Engineering an antibody Fv against a Pseudomonas HEAT repeat protein

The target was a HEAT repeat domain-containing protein from Pseudomonas, or possibly one domain of it: MDANNPALDALIKVLKDKNEDPEVRVGAAVGLGHAGGPKALEALQAVLIHFSSSPAEIRAATAIAIGQLIGRETGDVTAAPRTQE

Its site combined a lysine-rich helical surface with the adjoining loops. The starting antibody Fv was: VH: EVQLQESGPSLVKPSQTLSLTCSVTGDSVSSKFWSWIRKFPGNKLEYMGYISKSGSAYYHPSLKSRISITRDTSKNQYYLQLNSVTTEDTATYYCASEDLDVWGAGTTVTVSS VL: DIVLTQSPATLSVTPGDSVSLSCRASQSVDFFLHWYQQKSHESPRLLIKYASELESGIPSRFSGSGSGTDFTLSINSVETEDFGMYFCQQSYADLKTFGGGTKLEIK

Computed backbone of the complex, before any changes:
């Protein structure tokens, strides 16, 4: 597994870009939550731990993304519906 | 392009307040986050803090009790105040964009009796 | 605070040599590690951002690598204008910190 993912890195940069529009930064947090994986989780957690000066709406979106990421990854034992032929 | 220029006294006495001005050209002081950094004798760089687009500030924890970063949008300037200085505050002071890609030329401040 | 440790403190080379400068972080900073050059009587100049991205206008003989805690700035075929101080800086945390610097000097 290659840990380097340019698309993931781009979302992380946007999330931490103080000059970026808050709505776009929220979108990056949501995107990281959907992308999942240990790098996305580490980046989201880092915002709350090491970037706590971030606006409340960024911190809130980050916290929601963490919860969704963790919930999805811990619930993988159930089969998802699939299109049947 | 964006240019930054520091101004202020080169000599300050211990226990006084150090006051510096950064003049911003080529961009609005309210459109970005702007920072203060200092370099001590011996080449140690210290990030001091920033002022946000909204005018709120973040400060280095060790300076928090005596630092203030403010701005004046009508003059397109932002400011550093450092209270109760000692000889340990002798340094070259830089203003910079928050992502530290644009720096002023720096101004050397000596704190001495 | 995230401490950045640079080594060596001084590196003496002849123009044309290729060199590597090390920066190690006390904890992971992911790719949020940047490199600066500072010559005497000048302000710092950004060379590399986000560990490996060459800043516009910087010669291609400069490159950066690493992630997490171990980072390297490489200069392929050092030129006379490259002598000076080099600093790493992390933006992983609100509190930005710098390394202690490496002095690149002529042998």
């Amino acid at each position: 597994m290659d840990a380097n993912n340019p698309a993931l890195d781009a979302l992380i940069k946007v999330l931490k870009d103080k000059n970026e529009d808050p709505e776009v930064r929220v979108g990056a947090a949501v995107g990281l939550g959907h992308a999942g994986g240990p790098k996305a989780l580490e980046a989201l957690q880092a915002v709350l731990i090491h970037f706590s000066s971030s606006p409340a709406e960024i911190r809130a979106a980050t916290a929601i993304a963490i919860g969704q990421l963790i919930g999805r990854e811990t619930g993988d034992v159930t089969a998802a519906p699939r299109t049947q032929e | 392009e964006v240019q930054l220029q520091e101004s202020g006294p080169s000599l300050v006495k211990p226990s006084q307040t150090l006051s510096l001005t950064c003049s911003v050209t080529g961009d609005s002081v309210s459109s970005k986050f702007w920072s203060w950094i200092r370099k001590f004798p011996g080449n140690k760089l210290e990030y001091m803090g920033y002022i946000s687009k909204s005018g709120s500030a973040y400060y280095h924890p060790s300076l928090k009790s005596r630092i203030s970063i403010t701005r004046d949008t009508s003059k397109n300037q932002y400011y550093l105040q450092l209270n109760s200085v000692t000889t340990e505050d002798t340094a070259t002071y830089y203003c910079a964009s928050e992502d530290l890609d644009v720096w002023g030329a720096g101004t050397t401040v000596t704190v001495s009796s | 605070d995230i401490v950045l440790t640079q080594s060596p403190a001084t590196l003496s080379v002849t123009p044309g040599d290729s060199v590597s400068l090390s920066c190690r972080a006390s904890q992971s900073v992911d790719f949020f590690l940047h490199w600066y050059q500072q010559k005497s009587h000048e302000s710092p100049r950004l060379l590399i951002k986000y560990a490996s991205e060459l800043e516009s206008g910087i010669p291609s003989r400069f490159s950066g690598s690493g992630s997490g805690t171990d980072f390297t700035l490489s200069i392929n075929s050092v030129e006379t204008e490259d002598f000076g101080m080099y600093f790493c800086q992390q933006s992983y945390a609100d509190l930005k910190t710098f390394g202690g610097g490496t002095k690149l000097e002529i042998k």

Numbering runs sequentially along each chain. Antibody residues carry the prefix VH or VL, and unprefixed residues belong to the target. Each step edited the template, meaning the best design so far. All structures and effects on binding came from computation rather than experiment.

The first step, VL Y50R, replaced a tyrosine that lay against Lys13. It was predicted to weaken binding. The arginine formed salt bridges with Asp17 and Glu20, and the antibody shifted, taking VH Phe33 and VH Tyr50 off Lys18. The new positive charge probably preferred these acidic partners to Lys13, at the expense of contacts elsewhere.

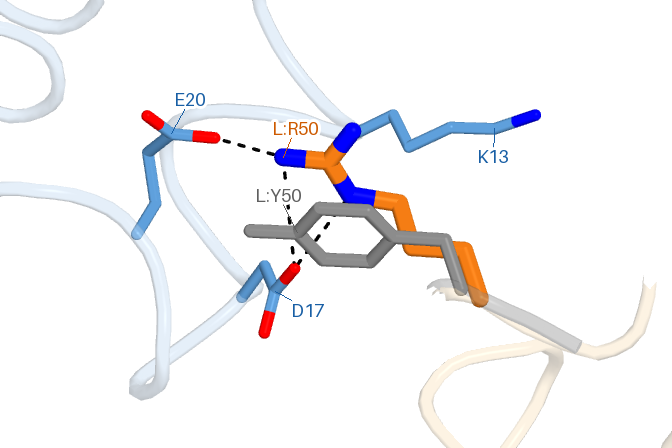
VL Y50R with Lys13, Asp17 and Glu20, the old binder overlaid on the new pose (old side chain gray, new orange, target blue). Throughout, dashed lines are the polar contacts of just the one model drawn; the text follows the consensus of the predictions, so the two can differ.

VL F32Q/Y92L removed two aromatic rings. VL Phe32 had rested on Ile12 and Lys16, while VL Tyr92 touched Ala46 and His50 and hydrogen-bonded to Lys16 through its backbone. The pair was predicted to be very damaging. No reliable complex emerged, so lost aromatic packing was only a plausible cause, and neither edit could be singled out.

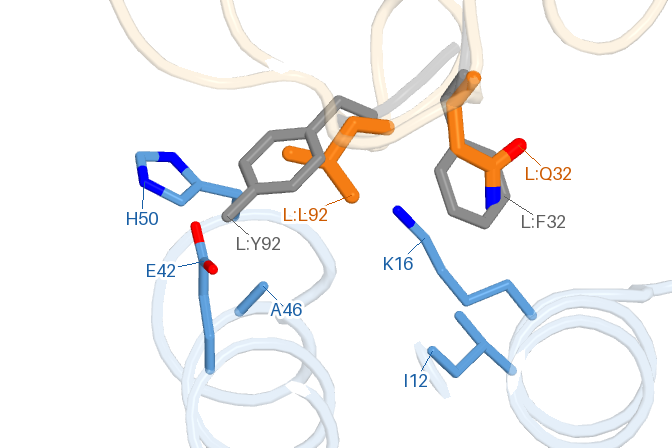
VL F32Q/Y92L overlaid on the template pose, with Ile12, Lys16, Ala46 and His50.

The next step combined VH F33L with VL D30N. The phenylalanine had contacted Lys18, its backbone bonding to Asn19, and the aspartate had paired with Lys39. This variant scored below the template. Leucine touched Lys18 and Asn19 without the hydrogen bond, and the neutral asparagine met Glu42 in place of the salt bridge. Either loss could have mattered.

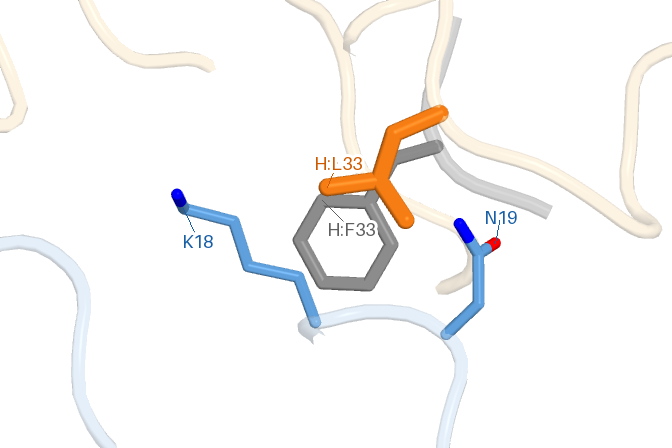
VH F33L beside Lys18 and Asn19.

VL S28N lengthened a serine that only grazed Glu42. The edit was predicted to be harmless, and the template stayed unchanged. Asparagine hydrogen-bonded to Glu42, but such a bond may gain little when it replaces bonds to water.

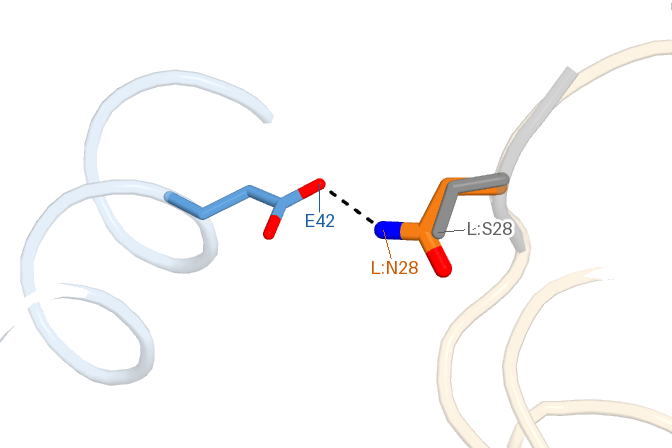
VL S28N beside Glu42.

VL Y92E/D94Y altered both the tyrosine over Ala46 and His50 and an aspartate that touched Phe51 and hydrogen-bonded to His50, Ser52 and Ser53. It scored far below the template. The variant could not be placed with confidence, leaving the share of each edit unresolved.

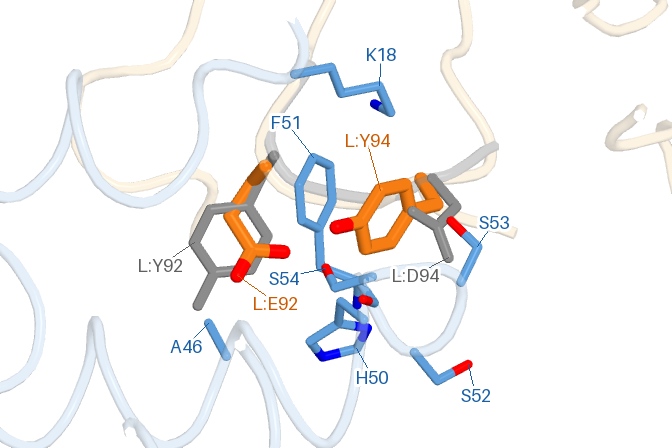
VL Y92E/D94Y overlaid on the template pose, with Ala46 and His50 through Ser54.

VL F32Y added a hydroxyl to the ring lying on Ile12 and Lys16. This was predicted to be severely harmful. Although there was no dependable structure to inspect, the hydrocarbon parts of those side chains may have offered neither room nor a partner for a polar group.

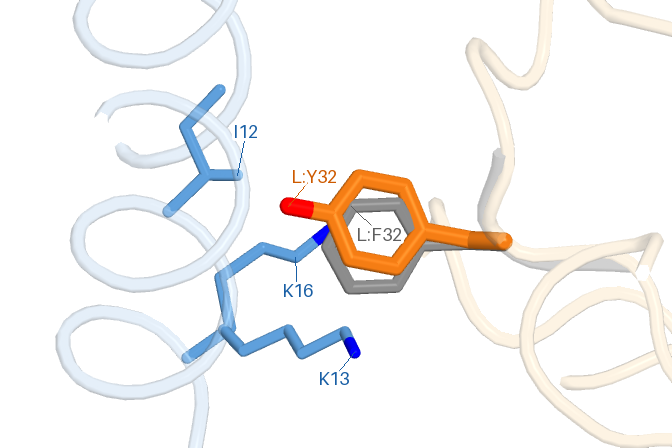
VL F32Y overlaid on the template pose, with Ile12, Lys13 and Lys16.

VH Y50P came together with VL D94F. The tyrosine had leaned on Lys18 and bonded to Ser53, while the aspartate held the stretch from His50 to Ser53. The combination was predicted to weaken binding greatly, and its binding mode was uncertain. Neither new side chain could hydrogen-bond to Ser53, which may have contributed.

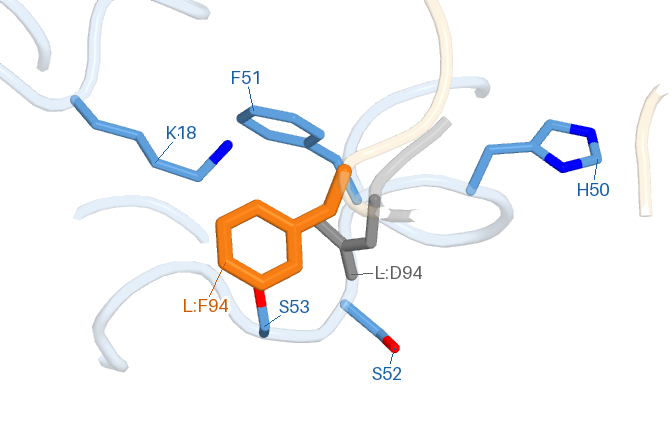
VL D94F overlaid on the template pose, with Lys18 and His50 through Ser53.

VH F33P changed the phenylalanine that contacted Lys18 and Asn19. The modelled interaction got stronger, and this design became the template. Proline nestled against both residues, VH Tyr58 reached Ser53, and VL Asp94 gained a salt bridge to Lys18, although VL Gln27 lost its bond to His50. The compact ring probably let neighboring residues settle around Lys18.

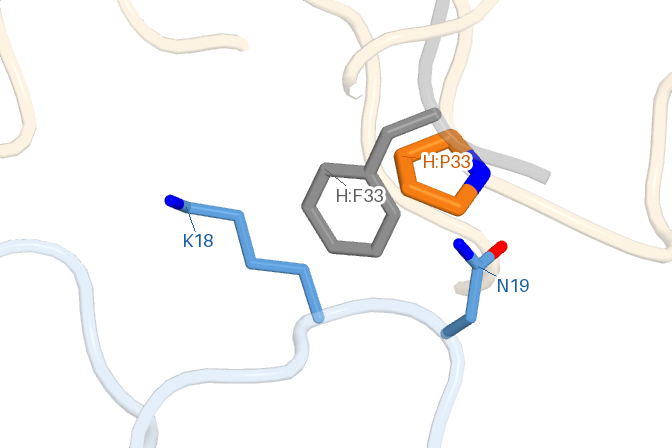
VH F33P beside Lys18 and Asn19.

VL A93S added a hydroxyl to an alanine touching His50. It was predicted to be tolerated but was not adopted. Serine kept no persistent contact, suggesting that the alanine's contribution had been small.

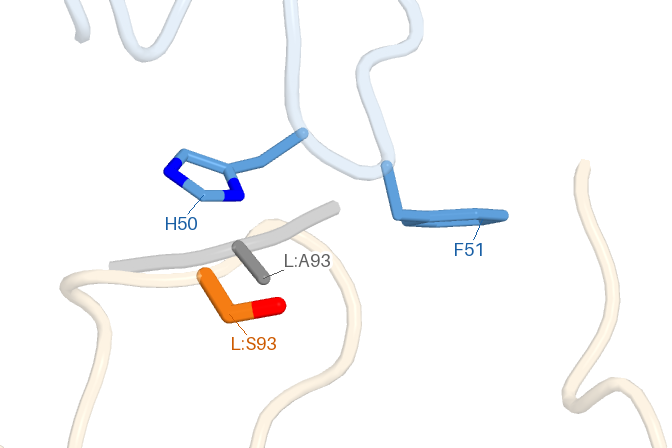
VL A93S beside His50 and Phe51.

VL F31W enlarged the ring covering Asp9, Ile12 and Lys13. The modelled interaction got weaker. Tryptophan hydrogen-bonded to Asp9 and still touched Lys13, but left Ile12. That hydrophobic contact apparently mattered more than the bonds gained here and elsewhere.

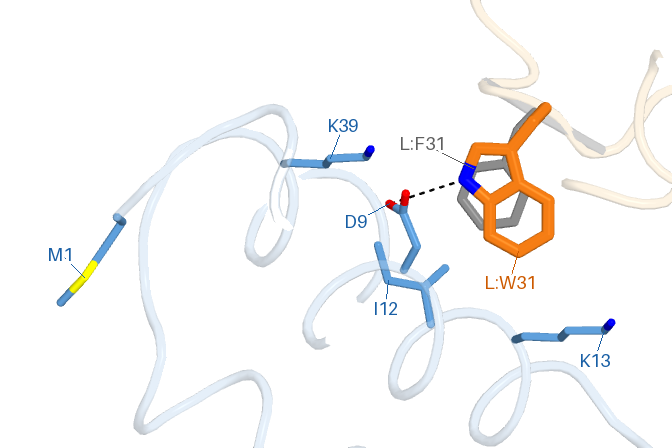
VL F31W among Asp9, Ile12, Lys13 and Lys39.

VL D94Y, now made alone, replaced the aspartate that bridged to Lys18 and gripped His50 through Ser53. It was predicted to be highly damaging, and no trustworthy arrangement was found. A bulky neutral ring probably could not reproduce the bonds of a small carboxylate, an explanation that also fitted both earlier pairs involving this position.

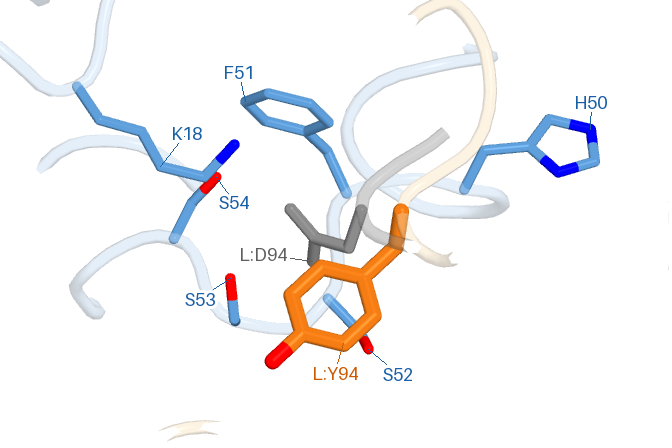
VL D94Y overlaid on the template pose, with Lys18 and His50 through Ser54.

VL A93T/K96Y changed the alanine on His50 and a lysine lying close to the like-charged Lys18. The pair was predicted to be advantageous, and both edits entered the template. Threonine retained the His50 contact, while tyrosine hydrogen-bonded to Lys18. Exchanging repulsion for attraction was a likely benefit, although neither edit was tested alone.

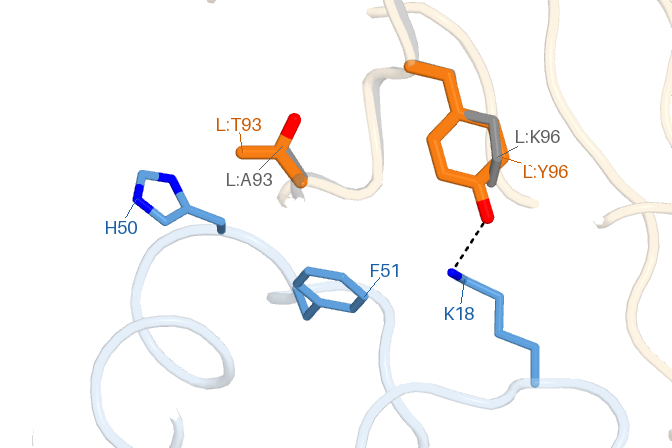
VL A93T/K96Y with Lys18, His50 and Phe51.

VL Y92Q put a flexible amide in place of the ring on Ala46 and His50. It scored about level with the template and was set aside. Glutamine kept the backbone bond to Lys16 and also engaged it through its side chain, perhaps offsetting the lost packing.

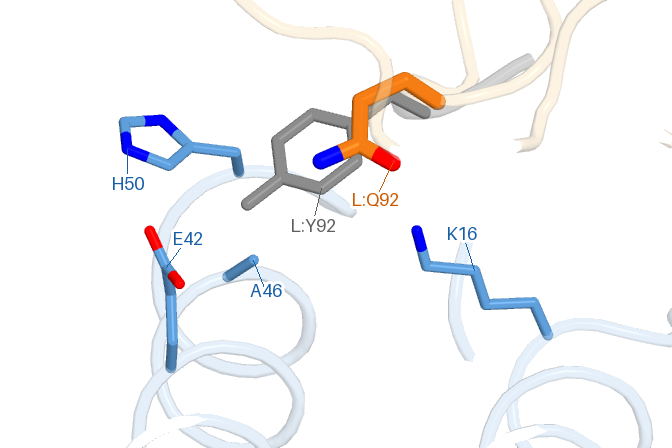
VL Y92Q with Lys16, Glu42, Ala46 and His50.

VL Y92F removed only the hydroxyl from that same tyrosine. The edit was predicted to be neutral and was not kept. Phenylalanine preserved the Ala46 contact and the backbone bond to Lys16 but left His50, while VL Asp94 lost contact with His50 and Phe51. The hydroxyl appeared to have little net value.

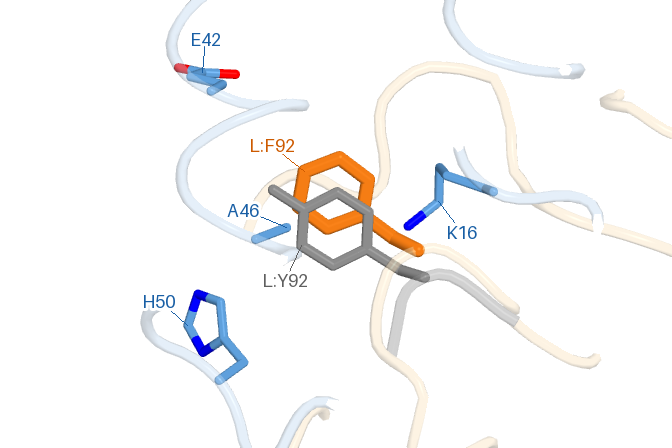
VL Y92F with Lys16, Glu42, Ala46 and His50.

VL Y92N exchanged the ring on Ala46 and His50 for a short amide. It was predicted to strengthen binding greatly and was carried into the template. Asparagine gave up the packing and bonded to Lys16 through its side chain instead of its backbone, while VL Ser28 gained a bond to Glu42. Because glutamine had also reached Lys16, the advantage probably lay in the fit of the shorter side chain, though contacts alone did not explain its size.

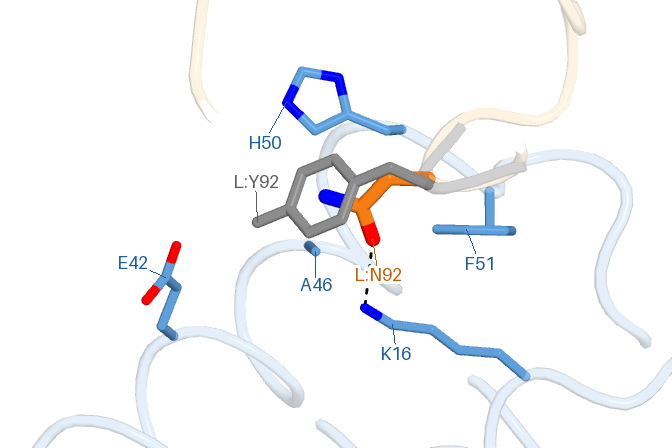
VL Y92N with Lys16, Glu42, Ala46 and His50.

VH P33F restored phenylalanine where proline touched Lys18 and Asn19. The reversal scored below the template. The backbone bond to Asn19 returned, but VH Tyr58 left Ser53, and the salt bridges from VH Lys53 to Asp21 and from VL Asp94 to Lys18 disappeared. This supported the idea that proline helped through its neighbors.

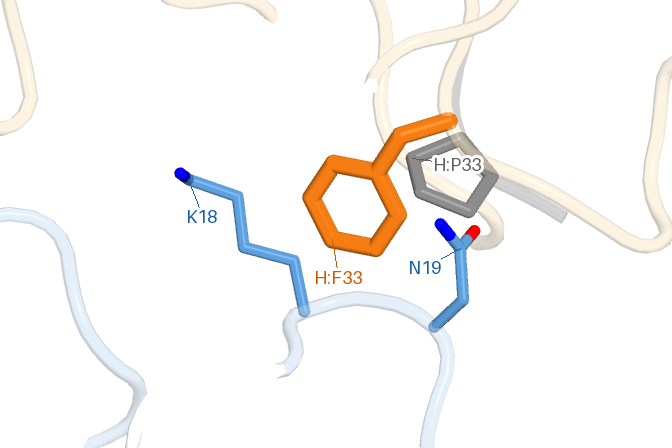
VH P33F beside Lys18 and Asn19.

VL Y50V substituted a small branched side chain for the tyrosine against Lys13. The modelled interaction got much weaker. Valine still touched Lys13, but VL Asn92 traded its side-chain bond to Lys16 for a backbone bond, and VL Asp94 lost bonds to His50 and Ser52. As the arginine variant had also suggested, the ring may have helped seat the whole antibody.

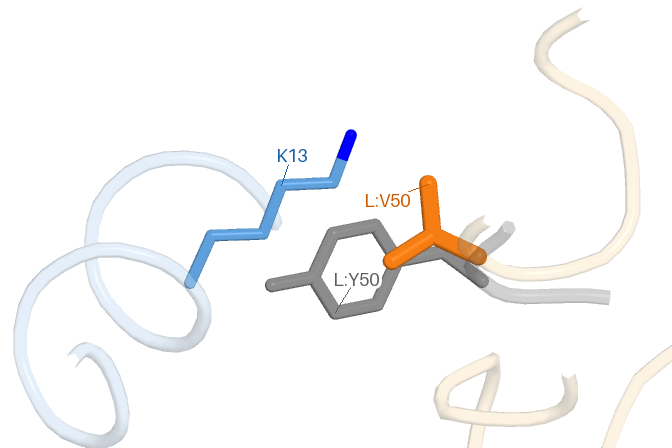
VL Y50V beside Lys13.

VH Y50T with VL Y96S shortened two tyrosines. The former had lain against Lys18 and bonded to Ser53, and the latter had bonded to Lys18. Together the edits were predicted to be harmful. Neither replacement kept a lasting contact, presumably because their hydroxyls could no longer reach the target.

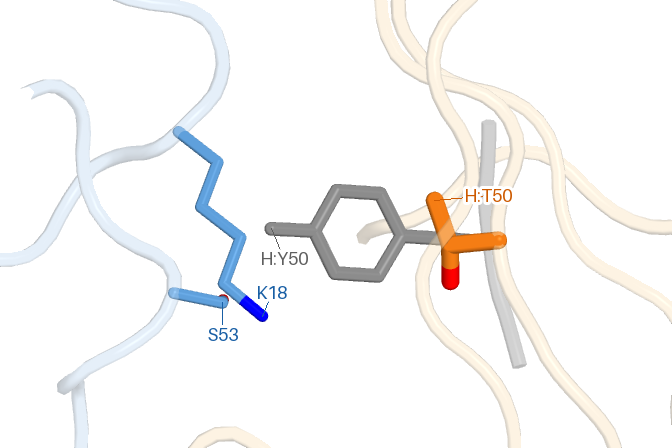
VH Y50T beside Lys18 and Ser53.

The best design carried VH F33P and VL Y92N/A93T/K96Y. It scored far above the starting Fv, and its interface was predicted with confidence. Its sequence was: VH: EVQLQESGPSLVKPSQTLSLTCSVTGDSVSSKPWSWIRKFPGNKLEYMGYISKSGSAYYHPSLKSRISITRDTSKNQYYLQLNSVTTEDTATYYCASEDLDVWGAGTTVTVSS VL: DIVLTQSPATLSVTPGDSVSLSCRASQSVDFFLHWYQQKSHESPRLLIKYASELESGIPSRFSGSGSGTDFTLSINSVETEDFGMYFCQQSNTDLYTFGGGTKLEIK

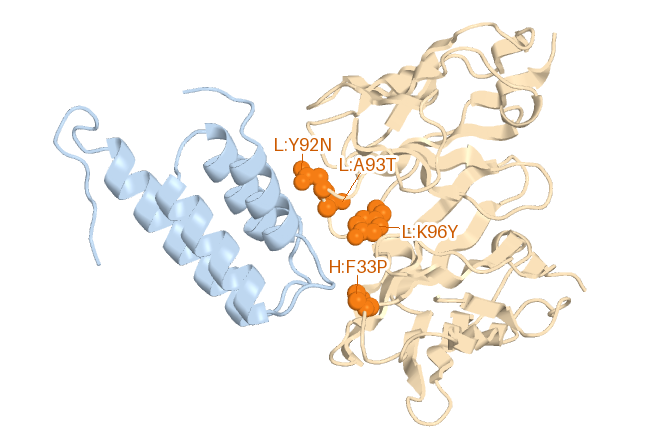
The final complex, with the target pale blue, the antibody pale orange and side chains differing from the start as orange spheres.

Overall, the predictions favored a binder that accommodated the target's lysines, with rings along their hydrocarbon stems and acidic or neutral polar groups at their charged tips. Lys18 was surrounded by VH Pro33, VH Tyr50, VH Glu98, VL Asp94 and VL Tyr96. Lys16 was suited by phenylalanine at VL 32 and a short amide at VL 92, and Lys13 by VL Tyr50 and VL Glu53. Beyond the lysines, VL Phe31 covered Ile12, and the small, acidic VL Asp94 anchored His50 through Ser53.

The predictions disfavored aromatic residues at VL 94, larger or more polar rings at VL 31 and VL 32, and arginine or valine at VL 50. Paired edits also argued, less directly, against positive charge beside Lys18 and against shortening the tyrosines around it. VL 28 and VL 93 tolerated small polar substitutions, but an added hydrogen bond did not by itself ensure stronger predicted binding.